Shaping a minibinder against a lasso peptide biosynthesis B2 protein

A phenylalanine on a loop distinguished the site, with hydrophobic strand residues and an arginine-bearing helix making up much of the rest. The target was the lasso peptide biosynthesis B2 protein from Nitrospiraceae, and the binder was a four-helix protein of 94 residues. All structures and binding outcomes here were predicted rather than measured.

Target sequence: MMQNTLHRLTELSRIDWVLLPQLALASYALRIAVRMMSLPQLTRLLVSVSASPAFSVLPFPHSRCTAPKLITLAEKVVRILHRRNCCLTRSLLIFWLLKTRRESAQLLIGVSMHAAVFESHAWIMHNGEVVADSPGLVRRFISLQSF

Starting binder: SDEFKEEFVQLAKEIVDLMLEAGEVYDKMEEEGPEEDLVEEFESLVDEARAKAKEFKDLAAQPSVRKIKNVFVDMVEEGMGADEFLARLEEAAN

The predicted pose of the binder on its target:
């Protein structure tokens, strides 16, 4: 068997296949939620849900997976299902996952000028590092909001 | 107060203007090469913008400007130019 094929197969564990549908549903729920409430309300809701004994087991079984792995799966789900990198949805999904894992997460929204184009971006800081995003790209943005 | 809201919007205008200027310096560095004077100018503009952004975030946390945070959802989800962003902030601040 080719080394690349074996490596690819071992990267898609059975746990990944259980988590992916739950992450997909959560991503769609977050896209709806961001239109139904303000970001401060939504982030407070996500913290409350993550702390609830009834909901903190979701996405099941996230405890069997490392935080970096969960972040990678979340990034892939958002990229595939939403046809492009929907940075706010991705950031909200990762924010919820990290809070559920009792780990640090700060959601940031910022602006940049690049090639005379005014751009905006949303990203997550975890343990002082940018996650699920290009650190080089994020460095060009100035944060105007944080959660 | 109305003066506080004006300060908040003015701070946003200053940040956008600094970022526009920094972008022009960056474009010049890509075209002409990263001369020491251009690099220093770029870093100075970005540092000033970051200092003002810290002040902006402190003001944005206050209850009187809470509605302004909804502009950021529209900005990120729909896309928005600098002039529209500032106009939406001014409208939201009343």
């Amino acid at each position: 068997m080719m080394q690349n094929t074996l490596h690819r197969l071992t990267e898609l564990s059975r746990i990944d296949w259980v988590l992916l549908p739950q992450l997909a549903l959560a991503s769609y729920a977050l896209r709806i939620a961001v239109r139904m409430m303000s970001l401060p309300q939504l982030t407070r809701l996500l913290v409350s849900v993550s702390a609830s004994p009834a909901f903190s087991v979701l996405p099941f079984p996230h405890s069997r997976c490392t935080a970096p792995k969960l972040i990678t799966l979340a990034e892939k789900v958002v990229r595939i299902l939403h046809r492009r990198n929907c940075c706010l949805t991705r950031s909200l999904l990762i924010f919820w996952l990290l809070k559920t894992r009792r780990e640090s997460a700060q959601l940031l929204i910022g602006v940049s000028m690049h090639a005379a184009v005014f751009e905006s971006h949303a990203w997550i800081m975890h343990n002082g590092e940018v996650v699920a995003d290009s650190p080089g790209l994020v460095r060009r943005f100035i944060s105007l909001q944080s959660f | 107060s109305d003066e506080f809201k004006e300060e908040f919007v003015q701070l946003a205008k200053e940040i956008v203007d600094l970022m526009l200027e920094a972008g022009e310096v960056y474009d010049k560095m890509e075209e002409e090469g990263p001369e020491e004077d251009l690099v220093e100018e770029f870093e100075s503009l970005v540092d000033e913008a970051r200092a003002k952004a810290k002040e902006f975030k402190d003001l944005a946390a206050q209850p009187s400007v809470r509605k302004i945070k909804n502009v950021f959802v529209d900005m990120v989800e729909e896309g928005m130019g600098a002039d529209e962003f500032l106009a939406r902030l001014e409208e939201a601040a009343n």

Each round mutated the incumbent, meaning the best binder so far, and was judged against it.

Round 1 changed E to D at position 3 and L to K at position 20, both in helix 1, and was superior by the score. Position 3 made no lasting target contact in either form. Binder L20 had rested against target M113, which K20 only grazed, so the contacts did not explain the gain. Both mutations were carried forward.

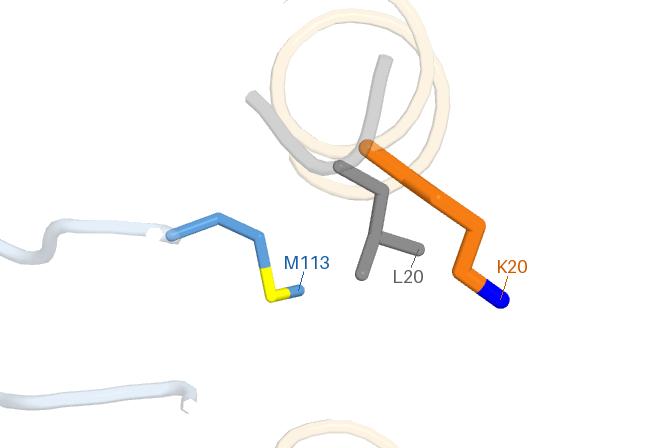
L to K at position 20 beside target M113, with the old side chain gray, the new one orange and the target blue. Dashes in these pictures mark polar contacts in a single prediction; only those that persist from model to model count as bonds in the text.

Round 2 combined K to A at position 69 with F to M at positions 72 and 85, and was far inferior by the score. Binder A69 lost the lysine's contact with target P40. Binder M72 still lay against target L144 and Q145 and added I109, while binder M85 kept target F118 but lost L144. No single mutation could be blamed.

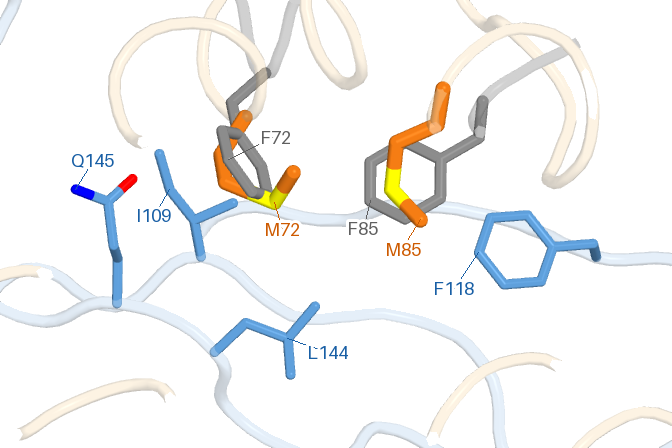
F to M at positions 72 and 85, with target I109, F118, L144 and Q145.

In round 3, A to F at position 53 and K to L at position 69 gave a greatly inferior design. The new ring in helix 2 pressed on target L144 and Q145, and the binder shifted, pulling its M19 off target S112 and M113. The alanine's space was perhaps too small for a ring, although binder L69 also lost target P40.

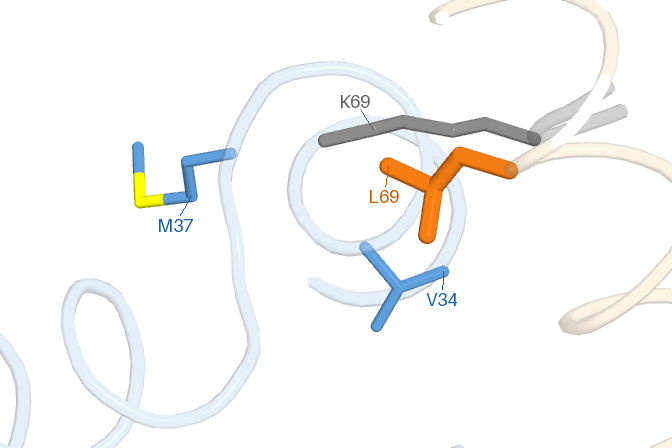
K to L at position 69 near target V34 and M37, with the old binder overlaid on the new pose.

Round 4 introduced A to I at position 49, E to R at position 77 and A to F at position 82. By the score it was far inferior. The original residues had touched target I142, L88 and F118 respectively, but the variant could not be placed reliably, leaving its contacts unknown.

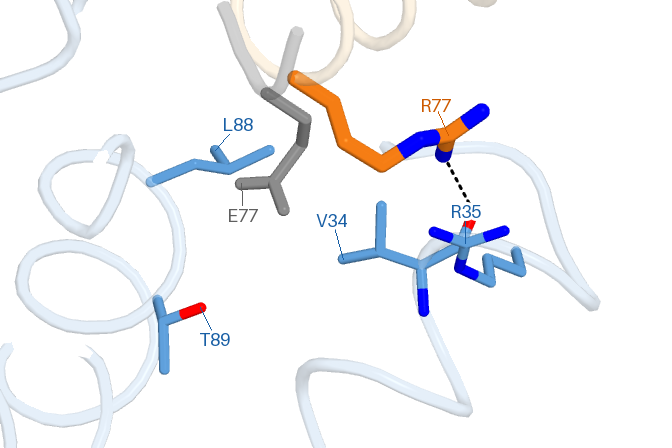
E to R at position 77, with target V34, R35, L88 and T89.

Round 5 tried R to Y at position 50, V to F at position 76 and E to M at position 77, and proved far inferior. No dependable complex emerged. Binder R50 had hydrogen-bonded to the backbone of target R139, and binder V76 had sat near target L88, I109 and A122, so a lost bond or crowding were both plausible causes.

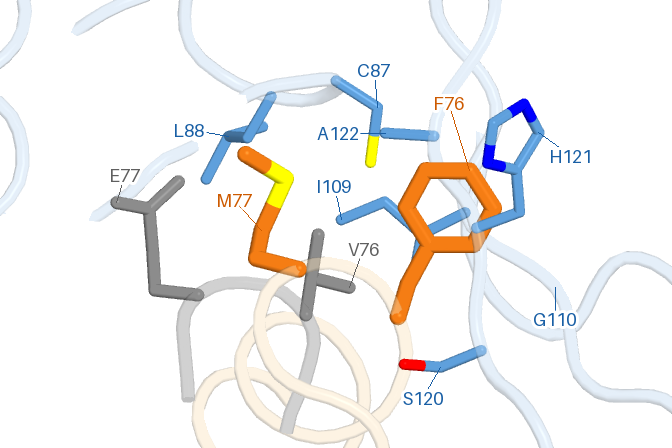
V to F at position 76 and E to M at position 77, overlaid on the earlier pose near target L88, I109 and A122.

Round 6, K to Y at position 20 with R to T at position 66, was inferior by the score. Binder Y20 settled against target M113 and binder T66 reached target S38, but binder M19 lost target V111. Like leucine before it, tyrosine suggested that covering M113 from position 20 brought little benefit.

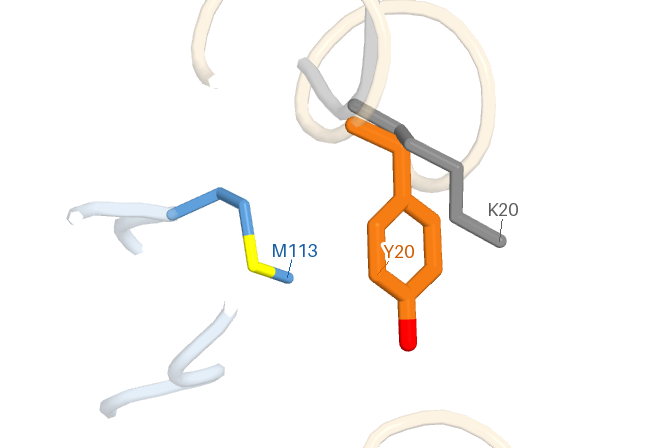
K to Y at position 20 beside target M113.

Round 7 changed V to G at position 76 and E to N at position 77, with a far inferior result. Binder G76 retained only a glancing contact with target S120, and binder N77 lost the glutamate's contact with target L88. Glycine, being flexible, may also have destabilized helix 3.

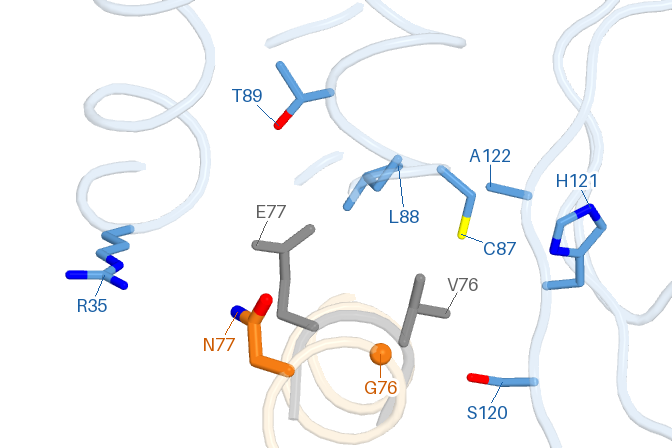
V to G at position 76 and E to N at position 77, with target C87, L88, T89 and S120.

Round 8 brought R to K at position 50, A to V at position 53 and G to L at position 81. The variant was greatly inferior, and its position on the target was uncertain. Lysine kept arginine's charge but not its branched hydrogen-bonding group, while the other mutations added bulk where the incumbent had skimmed target L144 and F118.

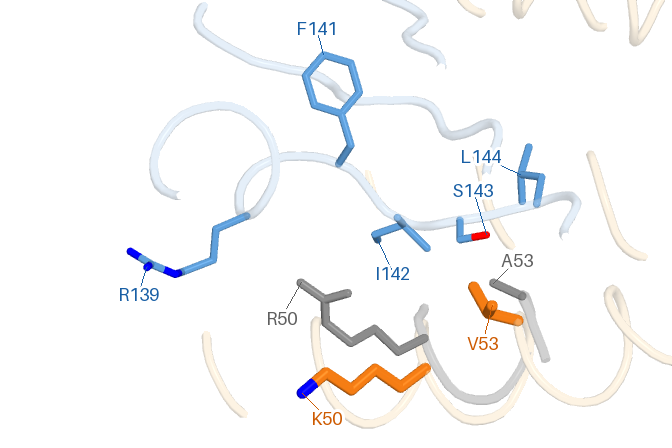
R to K at position 50 and A to V at position 53, overlaid on the earlier pose near target R139, I142 and L144.

Round 9 made one mutation, M to F at position 19, and was far inferior by the score. The ring kept the methionine's partners, target V111, S112, M113 and I142, and added F118. However, binder I15 and F85 both lost target L144, suggesting that a rigid ring disturbed neighbors that flexible methionine had accommodated.

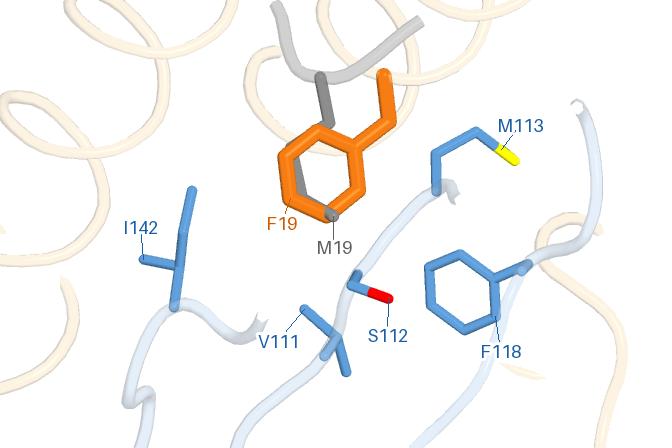
M to F at position 19, with target V111, M113, F118 and I142.

In round 10, helix 3 received V to A at position 73, D to N at position 74 and E to K at position 77. The design was far inferior. Binder A73 surrendered most of the valine's packing against target V34, L39 and L88. Binder N74 lost a salt bridge to target R35, and binder K77 put a probably repulsive positive charge beside that arginine.

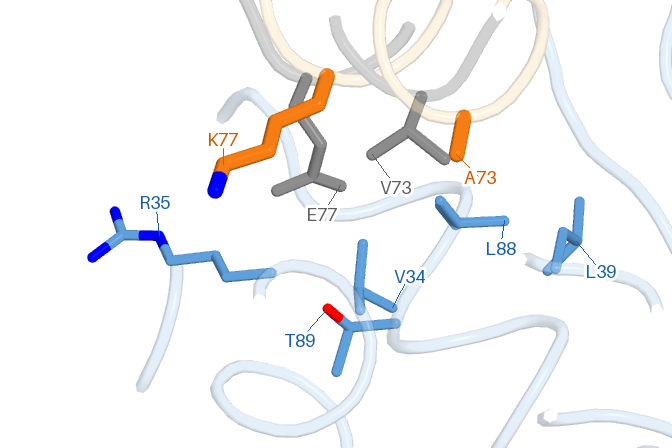
E to K at position 77 and V to A at position 73, with target V34, R35, L39 and L88.

Round 11 tested A to P at position 49, R to V at position 50 and E to L at position 78, and came out greatly inferior. No trustworthy binding arrangement was found. The side chains that had bonded to target R139 and R35 were gone, and proline may have distorted helix 2.

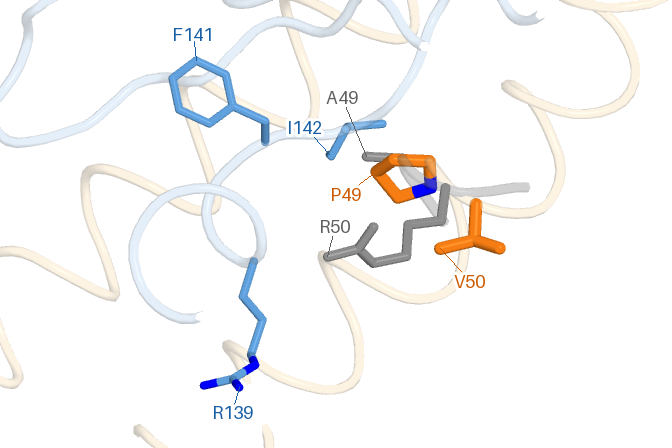
R to V at position 50 and A to P at position 49, overlaid on the earlier pose near target R139, F141 and I142.

Round 12 changed F to A at position 85, in helix 4, and was superior by the score. The ring had lain against target F118 and L144, whereas alanine made no stable contact. The binder repositioned, bringing its V16 to target F118, its M19 to target L144 and its Y26 to target M113, while some earlier contacts of binder I15 and M19 disappeared. Removing bulk apparently let helix 1 seat better. This design became the incumbent.

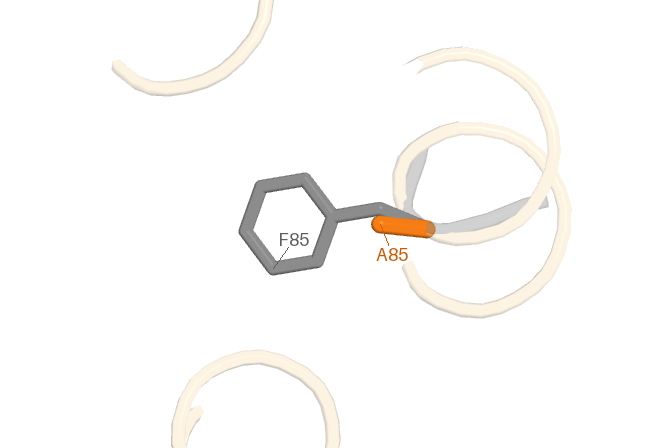
F to A at position 85, with the old binder overlaid on the new pose.

Round 13 combined K to Q at position 57, N to Q at position 70 and F to V at position 72, and was far inferior. The complex could not be modelled with confidence. Binder N70 had hydrogen-bonded to the backbone of target R35, a bond that longer glutamine might have missed. Binder F72 had only brushed target I109, but may have supported the binder's own fold.

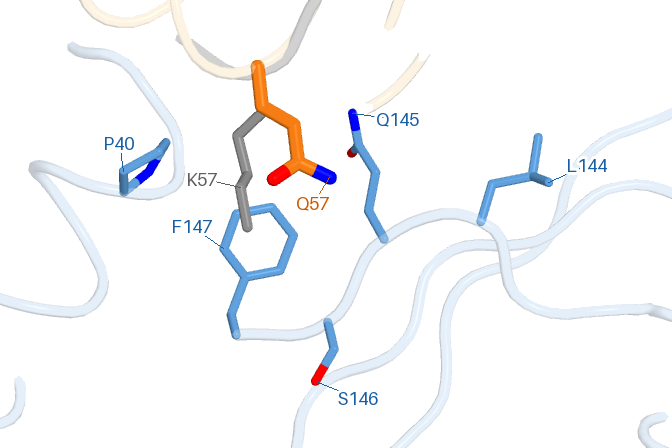
K to Q at position 57, overlaid on the earlier pose near target P40, Q145 and F147.

Round 14 combined K to Q at position 57, K to R at position 69 and M to A at position 75, and was superior. Binder Q57 stayed against target P40 and F147, exchanging a hydrogen bond to the S146 backbone for one to Q145. Binder R69 bonded to the backbone of target R35 instead of V34 and M37, and lay along M37 and S38. Position 75 still just grazed target S120, and binder A82 gained a backbone hydrogen bond with target F118. The mutations shared the credit and entered the incumbent together, suggesting that Q57 alone had not caused the previous round's decline.

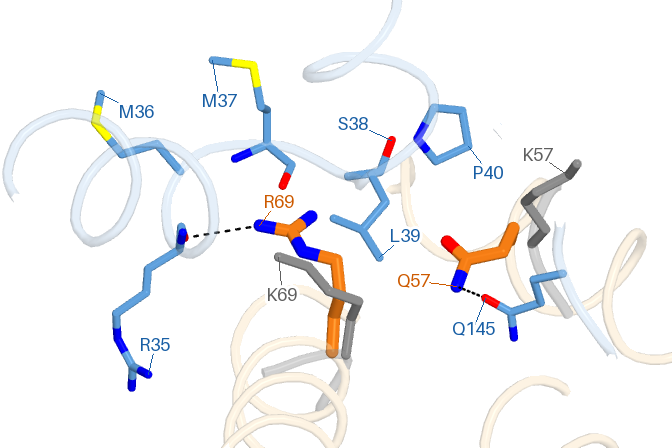
K to Q at position 57 and K to R at position 69, with target R35, M37, P40 and Q145.

Round 15 made E to D at position 24, E to I at position 77 and A to F at position 82. It was far inferior by the score. Binder E77 had hydrogen-bonded to the backbone of target C87, L88 and T89 and to the T89 side chain, which isoleucine could not do. The binder docked differently, with its I77 against target I109 and its F82 lacking the backbone bond to target F118. Position 24 had been peripheral, making the other mutations likelier causes.

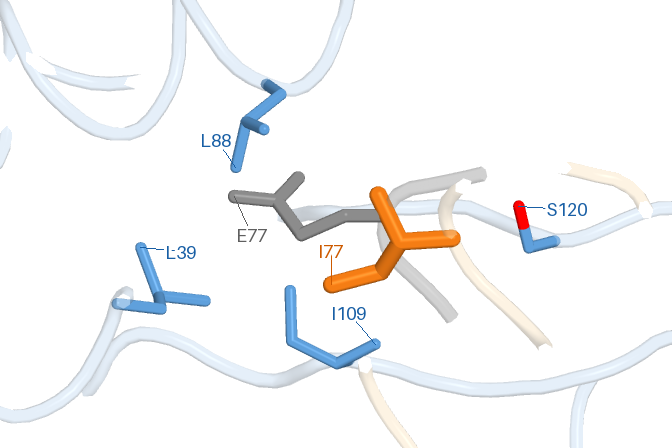
E to I at position 77 near target L88 and I109, with the old binder overlaid on the new pose.

Round 16 applied M to F at position 19 to the current incumbent, and the result was inferior. The ring kept target V111 and L144 and gained M113 and I142, but both it and binder V16 lost target F118. Again, phenylalanine seemed to fit at a neighbor's expense.

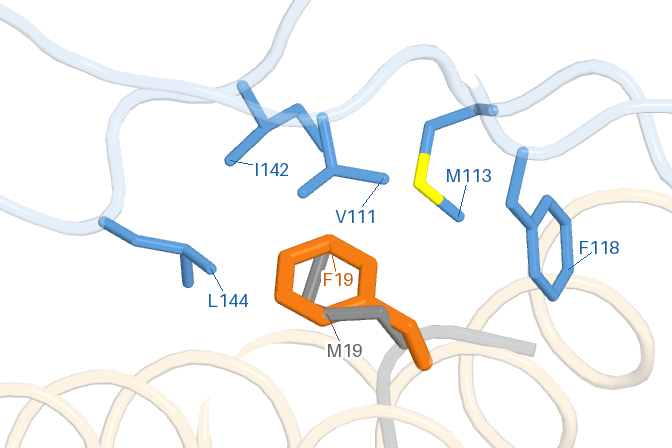
M to F at position 19, with target V111, M113, F118, I142 and L144.

Round 17, V to I at position 73, was about level by the score. Isoleucine kept target V34 and L88 and also reached L39, so the patch apparently tolerated an extra carbon without rewarding it. The incumbent stayed.

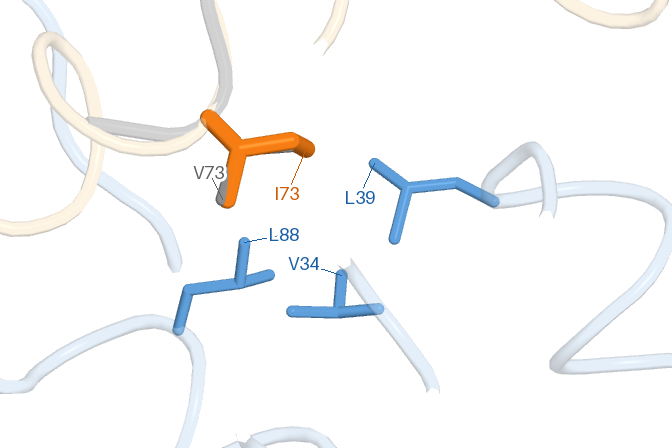
V to I at position 73, with target V34, L39 and L88.

The best design was therefore that of round 14, far superior to the start by the score and with a confidently predicted interface. It carried D3, K20, Q57, R69, A75 and A85.

Final binder: SDDFKEEFVQLAKEIVDLMKEAGEVYDKMEEEGPEEDLVEEFESLVDEARAKAKEFQDLAAQPSVRKIRNVFVDAVEEGMGADEALARLEEAAN

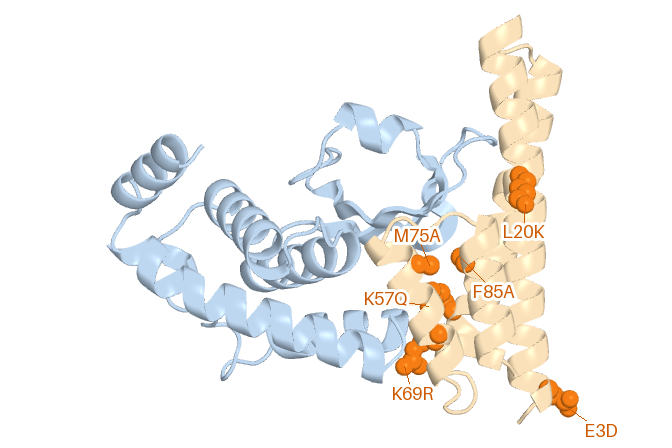
The final complex, with the target pale blue, the binder pale orange and side chains that differ from the start as orange spheres.

The predictions favored a binder whose helix 3 offered E77 to the backbone of target C87 to T89, acidic D74 to target R35, and valine or isoleucine at position 73 to target V34 and L88. They favored hydrogen-bond donors at binder positions 69 and 70 for the target R35 backbone, and binder R50 and Q57 for target S143 and Q145. Around target F118, the preferred binder had flexible M19, modest V16 and alanines at positions 82 and 85.

The clearest thing to avoid for predicted binding was phenylalanine at binder position 19 or 85, since each was isolated by a single mutation. Replacing binder E77 or R50, removing the positive charge at position 69, or enlarging A53 or A82 was also disfavored, although those mutations were only ever tested alongside others.